Side-chain choices for a nanobody against a bacterial T/G mismatch-specific endonuclease

A surface that mixes nonpolar and charged groups poses a problem for any binder: it must cover the greasy side chains without burying nearby charges unpaired. This site on the bacterial T/G mismatch-specific endonuclease is such a surface. A helix displays leucine and isoleucine among arginines and glutamates, while neighboring loops and strands offer aromatic rings, acidic groups and exposed backbone. All structures and binding effects described here are computed predictions, not experimental findings.

Target sequence: MKDKRSYNMSRIRGEDTRPEMWLRKRIHALGFRYRLHDKRLPGKPDLVFPKYRAVIFVNGCFWHMHHCRFFQFPASSSTKGRGPQWWREKLIGNRQRDLENIEKCRELRWRVLVLWECALKGTEKLPEPQVLQQITQWLESGCHYLEIPAPDAIGPRCSTN

Starting nanobody: QVQLVETGGGLVQPGGSLRLSCTASGFTSKYDIMNWVRQAPGKGLEWLSGIELFFYNTYYADSVKGRFTISRDNAKNTLYLQMNSLQPDDTAVYFCAKTPPGFIRFLKEREEYTYWGQGTQVTVSS

Folding the sequences together gives this model.
Amino acid sequence: MKDKRSYNMSRIRGEDTRPEMWLRKRIHALGFRYRLHDKRLPGKPDLVFPKYRAVIFVNGCFWHMHHCRFFQFPASSSTKGRGPQWWREKLIGNRQRDLENIEKCRELRWRVLVLWECALKGTEKLPEPQVLQQITQWLESGCHYLEIPAPDAIGPRCSTN
Amino acid sequence: QVQLVETGGGLVQPGGSLRLSCTASGFTSKYDIMNWVRQAPGKGLEWLSGIELFFYNTYYADSVKGRFTISRDNAKNTLYLQMNSLQPDDTAVYFCAKTPPGFIRFLKEREEYTYWGQGTQVTVSS
């Protein structure tokens, strides 16, 4: 179903290209309320939804070492003198911290969604209404963990428990 | 330290199936990714599939999607690759390999993996 929100969302996108801002404006327009960057939660999630006991991390695919098909480590001389080993260690460390923070959030009984930048930008971006629908359905579900875009198959740990 | 041992290779006719196993021993991180990689004669490395040890999400190269299935038995600390509809161009040495968190599909260099098995030969020939 197309409505005025779909039309207005197209106009809003023209003013803000960051995935986090894209999500905040549209999810708020749909009636969801959230807190930003609660530093008391592991990993300082970008959006916190207390009503749903849920948090959303909006991750850049390069910095968080996403498994998308276009990710590559920087070439040795293309990143202003930082070599491939430096980048490997940096990005692996970031990813490990991300996983540790997700685990800690779940131990505190927070549900976690990770929204990857490539869902909204680039040659494999998803239709924006589809992304919003997945997020809103997940918020109102009991599922404890979700990534967007989805992996090829979801592991058994994506459950209501 | 970490040891990976592959089994299950062999000769199979086109259209046939094989199930590869990889048993891990030694220290491992719960956030690591286990992978299947192959190297055909005279070719470079080809990443095939990966599974996250923590979330158990699975990933496949386009070339094997629908034909190959990765899985894991935690009780046996064993990784599997079920290979169906095998064709002659699937002939290769198959390796299991471990990467740190932040799986990177389409890795082409051996140094990008932290641990390797010795490999198991799969030959598809009539």
């Amino acid at each position: 179903m197309k409505d005025k929100r779909s039309y207005n969302m197209s106009r809003i996108r023209g003013e803000d290209t960051r995935p986090e801002m894209w999500l905040r404006k549209r999810i708020h327009a749909l009636g969801f309320r959230y807190r930003l960057h609660d530093k008391r939660l592991p990993g300082k999630p970008d959006l916190v939804f207390p009503k749903y006991r849920a948090v959303i991390f909006v991750n850049g695919c390069f910095w968080h070492m996403h498994h998308c098909r276009f990710f590559q480590f920087p070439a040795s001389s293309s990143t202003k003198g930082r070599g491939p080993q430096w980048w490997r260690e940096k990005l692996i460390g970031n990813r490990q911290r991300d996983l540790e923070n997700i685990e800690k959030c779940r131990e505190l009984r927070w549900r976690v969604l990770v929204l990857w930048e490539c869902a909204l930008k680039g040659t494999e971006k998803l239709p924006e209404p589809q992304v919003l629908q997945q997020i809103t359905q997940w918020l109102e579900s009991g599922c404890h963990y979700l990534e967007i875009p989805a992996p090829d198959a979801i592991g058994p740990r994506c459950s209501t428990n | 330290q970490v040891q990976l041992v592959e089994t299950g290779g062999g000769l199979v006719q086109p259209g046939g199936s094989l199930r590869l196993s990889c048993t891990a021993s030694g220290f491992t991180s719960k956030y690591d990714i286990m992978n299947w990689v192959r190297q055909a004669p005279g070719k470079g490395l080809e990443w095939l599939s990966g599974i996250e040890l923590f979330f158990y999400n699975t990933y496949y190269a386009d070339s094997v999607k629908g034909r190959f299935t990765i899985s894991r038995d935690n009780a046996k600390n064993t990784l599997y690759l079920q290979m169906n509809s095998l064709q002659p161009d699937d002939t290769a040495v198959y390796f299991c390999a471990k990467t740190p968190p932040g799986f990177i599909r389409f890795l082409k260099e051996r140094e990008e993996y932290t641990y390797w098995g010795q490999g198991t030969q799969v030959t598809v020939s009539s």

Residues are numbered sequentially along each chain, not by an antibody convention. Each variant is made from and compared with the reference, the best design so far, which is initially the starting nanobody.

1. Y56->G removes a CDR2 ring that rests against target P156. The edit is predicted to be neutral, and the reference stays. Glycine makes no lasting contact, while binder P101 gains packing against target L99. The ring's contact appears to be dispensable or easily offset.

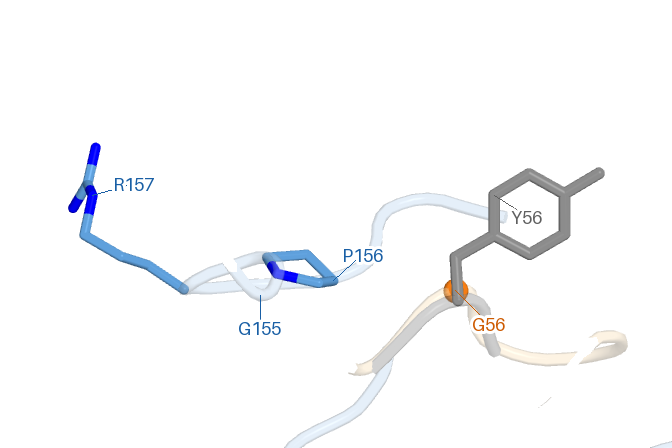
The Y56->G edit near target G155, P156 and R157, with the old side chain in gray, the new residue in orange and the target in blue. These views use one predicted model apiece and draw its polar contacts as dashes; the description keeps to bonds found in a majority of the models.

2. F106->W enlarges a CDR3 ring that lies against target R69. Predicted affinity is essentially unchanged, so the edit is not kept. Tryptophan only grazes target C68 and F71, which suggests that its extra surface finds little to cover.

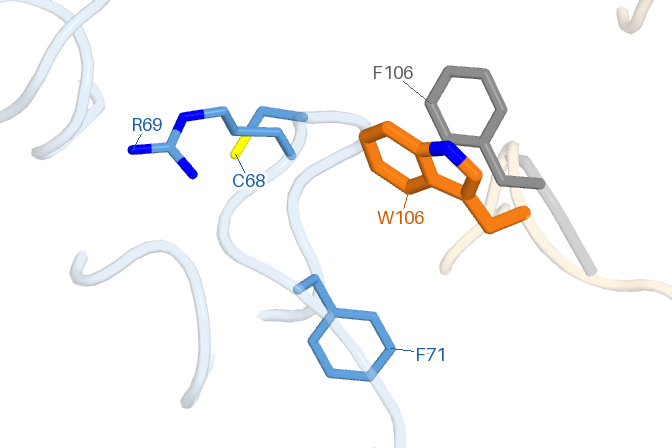
The F106->W edit beside target C68, R69 and F71.

3. G102->R places a long, positive side chain in CDR3, where glycine just brushes target M65 and R95. Predicted binding is much weaker, and glycine stays. The variant cannot be placed reliably on the target, so its contacts are unknown. Crowding and repulsion from target R95 are plausible causes, as is the loss of glycine's backbone freedom.

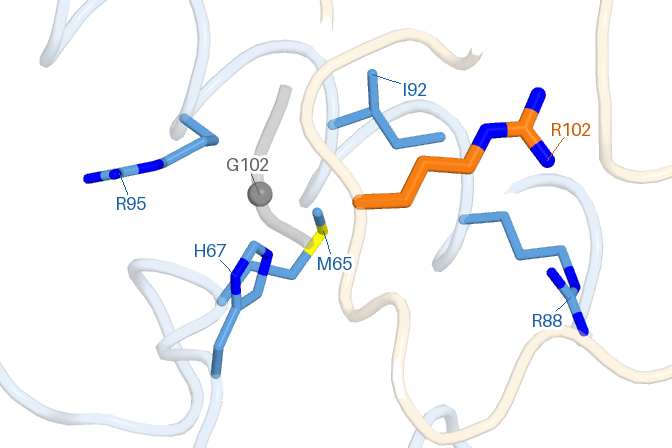
The G102->R edit with target M65, H67, R88, I92 and R95.

4. Y31->F removes the hydroxyl from a CDR1 tyrosine that covers target L99 and E100 and hydrogen-bonds to target E103. The edit is predicted to be tolerated, without a gain, and is not carried forward. Phenylalanine keeps the packing and adds target Q96, while binder P101 reaches target L99. The hydrogen bond seems expendable as long as the ring remains.

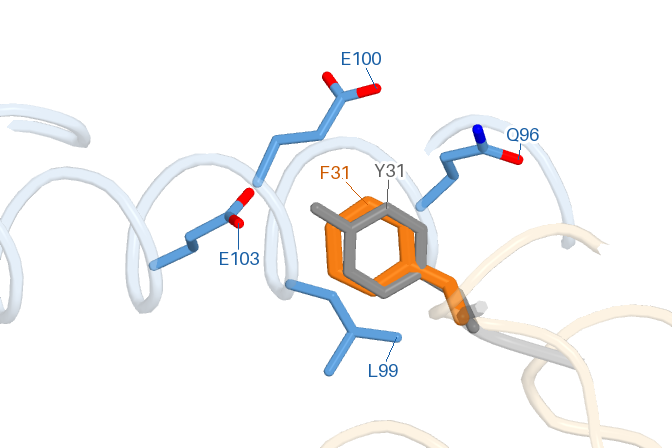
The Y31->F edit facing target Q96, L99, E100 and E103.

5. Y31->V replaces the same tyrosine, which touches target L99, E100 and E103, with a short, branched side chain. This variant is predicted to bind far more weakly and is set aside. No dependable bound arrangement emerges. Since phenylalanine serves here, the likely problem is that valine lacks the reach and broad face of a ring.

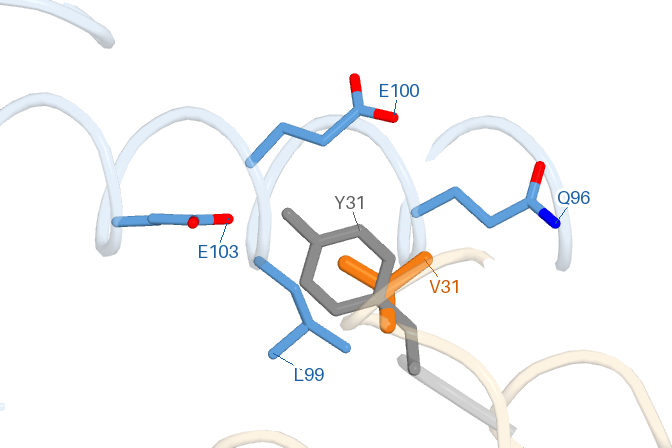
The Y31->V edit with target Q96, L99, E100 and E103.

6. F54->L exchanges a CDR2 ring lying against target E103 for an aliphatic group. Predicted binding is about the same, and the reference keeps phenylalanine. Leucine touches target L99 and E103, while binder K30 and Y31 add packing against target E103 and Q96, respectively. Either nonpolar shape apparently suffices.

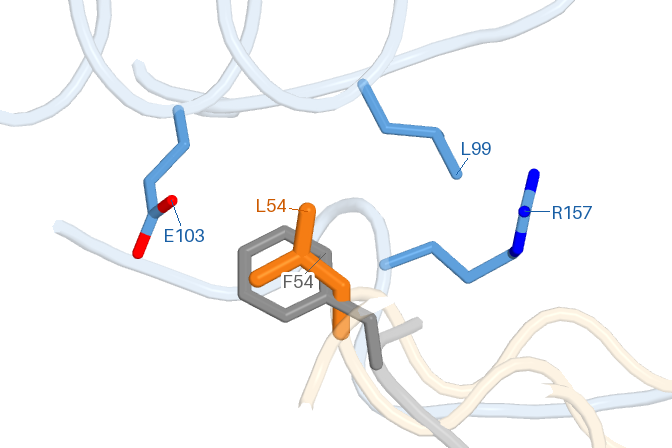
The F54->L edit near target L99, E103 and R157.

7. F103->L makes the same exchange in CDR3, where the ring leans on target H67. Predicted affinity is higher, and this variant becomes the reference. Leucine settles against target M65 and F73, and binder Y31 gains contact with target Q96. Meanwhile, binder Y56 leaves target P156, and binder T58 and Y60 lose backbone hydrogen bonds to target D152. A better fit among nonpolar neighbors probably outweighs those losses.

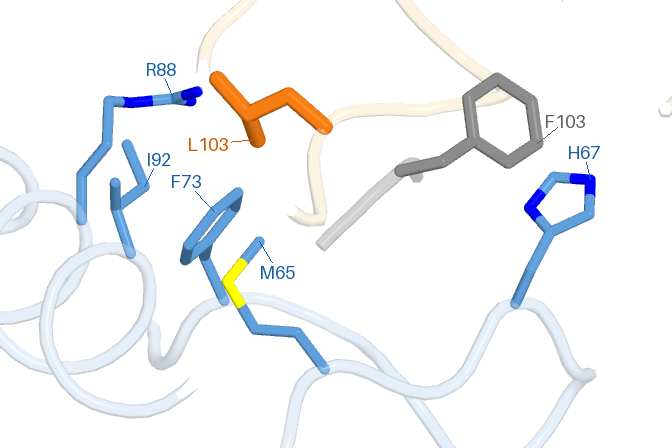
The F103->L edit among target M65, H67, F73, R88 and I92.

8. Y56->G is now made in a reference whose tyrosine has no lasting target contact. The edit is predicted to be beneficial and joins L103 in the reference. Glycine lightly touches target I154, G155 and P156, and binder T58 forms a backbone hydrogen bond with target I154. Binder F54 takes over from its neighbor F55 against target I102, although the salt bridge from binder E52 to target R95 is among the contacts lost. Removing an idle ring may let CDR2 settle more favorably. Comparison with variant 1 shows that the predicted value of an edit can depend on the rest of the sequence.

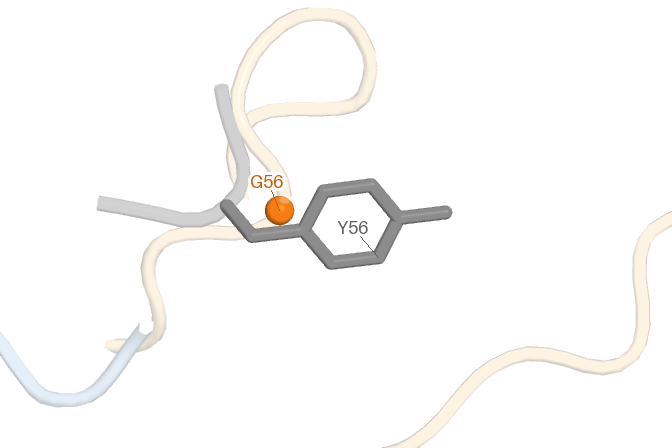
The Y56->G edit, with no target residue near enough to be drawn.

9. L103->D puts a carboxylate where the CDR3 leucine now contacts target M65, F73 and I92. Predicted binding is weaker, so leucine is retained. Aspartate hydrogen-bonds to target H67 and lies against that residue and target F71. Binder I104 loses its backbone hydrogen bond to target H67, and binder R105 trades its salt bridge with target D152 for a hydrogen bond to the backbone of target C68. The new polar contacts seem not to repay these losses and the abandoned nonpolar patch.

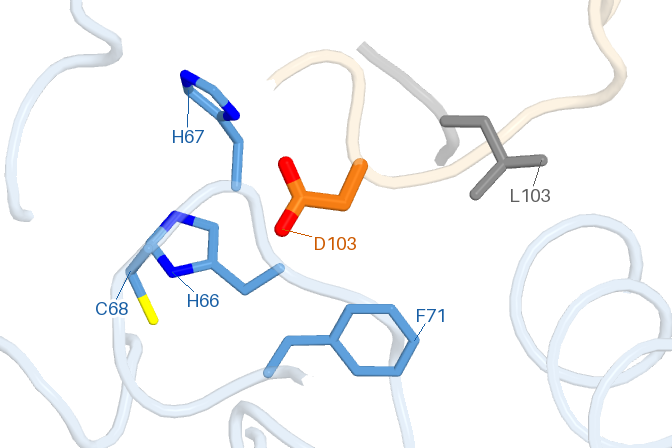
The L103->D edit with target H66, H67, C68 and F71, with the old binder superimposed on the new pose.

10. Y59->E/P101->W alters two loops: the CDR2 tyrosine rests on target D152 and A153, and the CDR3 proline on target R95 and Q96. The pair is predicted to be severely damaging, and neither edit is kept. The modelled complex is too uncertain to assign contacts. Glutamate might repel target D152, and tryptophan might crowd the helix, but this variant cannot separate their effects.

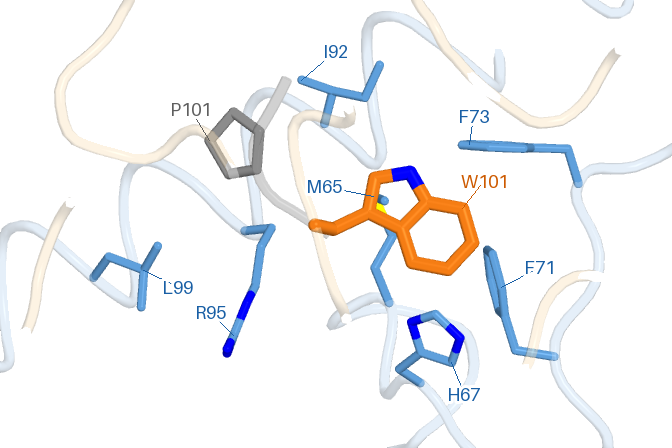
The P101->W edit with target residues including M65, F73, I92, R95 and L99.

11. I104->G strips the side chain from a CDR3 residue that holds target H67 through both packing and a backbone hydrogen bond. Predicted affinity is lower, and isoleucine stays. Glycine keeps neither interaction, and CDR2 contacts shift: binder E52 regains its salt bridge to target R95, but binder T58 loses its backbone bond to target I154. The isoleucine side chain probably helps hold its own backbone in position to bond.

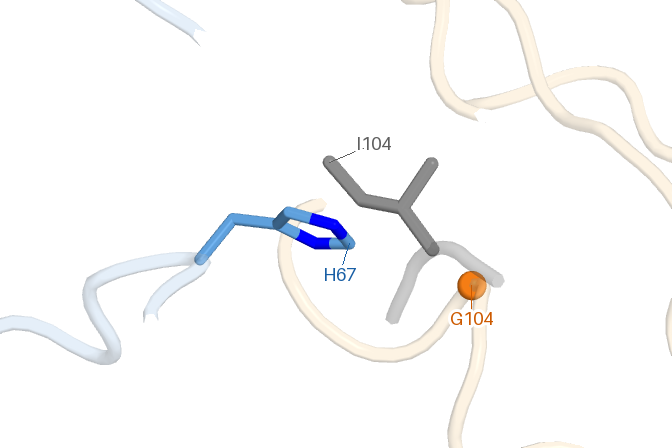
The I104->G edit beside target H67.

12. T99->S/I104->G combines the removal of that isoleucine, a partner of target H67, with an edit to a CDR3 threonine that has no persistent target contact. The combination is predicted to be deleterious, leaving the reference unchanged. Neither new residue engages the target steadily, and CDR2 rearranges much as in variant 11. Loss of the isoleucine could account for the result, and serine offers no evident rescue.

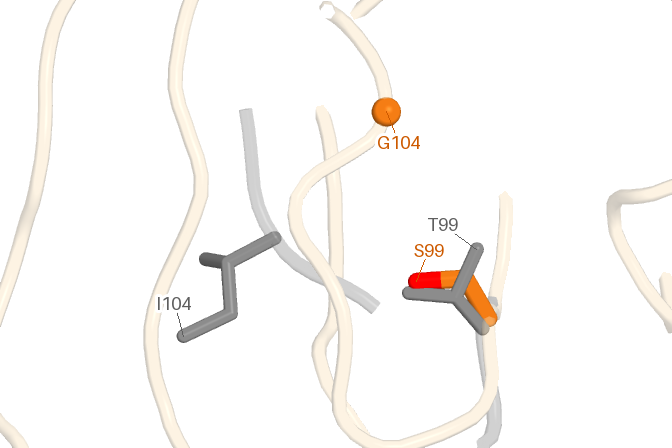
The T99->S/I104->G edits, with the old binder superimposed on the new pose and no target residue near enough to be drawn.

13. P101->L changes only the CDR3 proline that sits against target R95 and Q96. The variant is predicted to bind much more weakly and is dropped. Leucine still touches both residues and adds target I92, so its own contacts do not explain the loss. Elsewhere, binder E52 gains bonds to target H67 and R95 but approaches the like charge of target E147, and binder F54, N57 and T58 each lose a contact. Proline's compact, rigid ring may set a loop shape that the wider interface depends on.

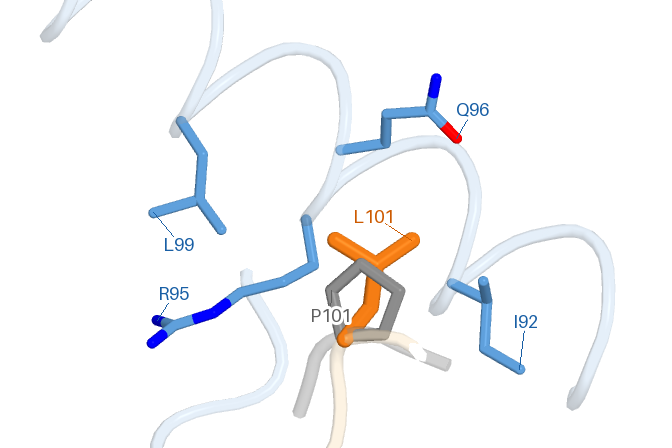
The P101->L edit facing target I92, R95, Q96 and L99.

14. F55->L/T58->V changes two CDR2 residues. The phenylalanine contacts target L99 and Y145, and the threonine hydrogen-bonds to the backbone of target I154. Predicted binding is stronger, and both edits enter the reference. Leucine keeps the ring's partners, while valine packs against target A153 and pairs its backbone with those of target D152 and A153. Binder E52 forms a salt bridge with target R95 despite nearing target E147, which gains a hydrogen bond with binder N57. Binder Y59 gives up its packing on target D152 and A153. The shifted backbone pairing and smaller side chain may seat the loop better, but neither edit can be credited alone.

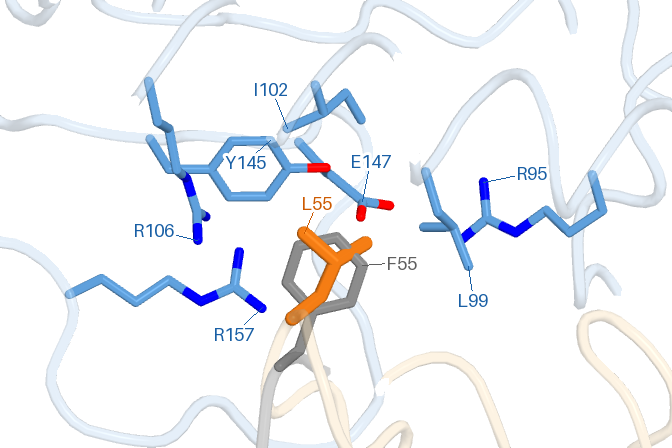
The F55->L edit with target residues including L99, I102, Y145 and E147.

15. L55->Y introduces a hydroxyl-bearing ring where the CDR2 leucine meets target L99 and Y145. Predicted affinity is far lower, and leucine remains. Tyrosine still touches target L99 but leaves target Y145 and hydrogen-bonds to the backbone of target E103. Binder F54 loses its packing on target L99 and I102, and binder Y31 loses target Q96. Because earlier references accommodate phenylalanine here, the added length and polarity of the hydroxyl are likelier causes than the ring alone.

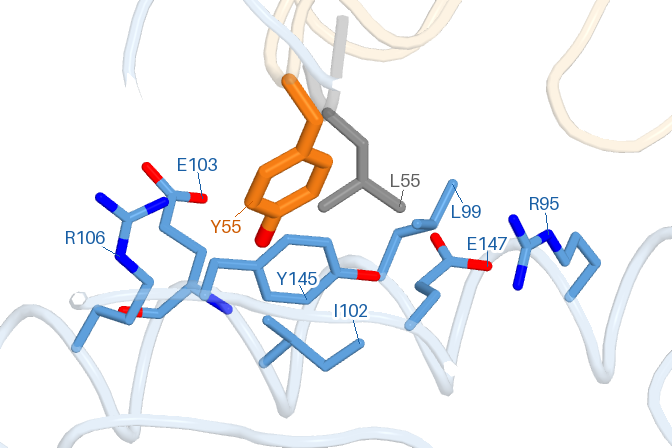
The L55->Y edit with target residues including L99, I102, E103 and Y145.

The best design overall is variant 14, which carries F55->L/Y56->G/T58->V/F103->L. It is predicted to bind much more tightly than the starting nanobody, and its interface is modelled with confidence.

Final nanobody: QVQLVETGGGLVQPGGSLRLSCTASGFTSKYDIMNWVRQAPGKGLEWLSGIELFLGNVYYADSVKGRFTISRDNAKNTLYLQMNSLQPDDTAVYFCAKTPPGLIRFLKEREEYTYWGQGTQVTVSS

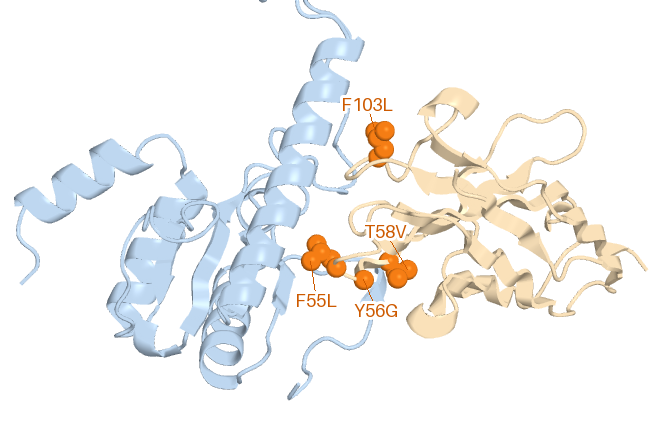
The whole final complex, with the target in pale blue, the binder in pale orange and the side chains that differ from the start as orange spheres.

The predictions favor a binder that covers the target's helix with closely fitted, largely nonpolar side chains. At binder position 31 they favor a ring, tyrosine or phenylalanine, over target L99 and E100. Binder position 54 accepts phenylalanine or leucine, and leucine at 55 suits target L99 and Y145. In CDR3, the preferred arrangement is proline at 101, glycine at 102, leucine at 103 against target M65, F73 and I92, and isoleucine at 104 against target H67. Glycine at binder position 56 is favored once L103 is present, and valine at 58, assessed only together with L55, pairs through its backbone with target D152 and A153.

Around this packing, the final model places salt bridges from binder K30 to target E103, binder E52 to target R95, binder K65 and R105 to target D152, and binder E112 to target R88, although no variant edits these binder residues. The predictions argue against a short valine at binder position 31, tyrosine at 55, a larger replacement for proline at 101, arginine at 102, aspartate at 103 and glycine at 104. Across this site, they favor preserving nonpolar fit and loop shape over adding a hydrogen bond at their expense.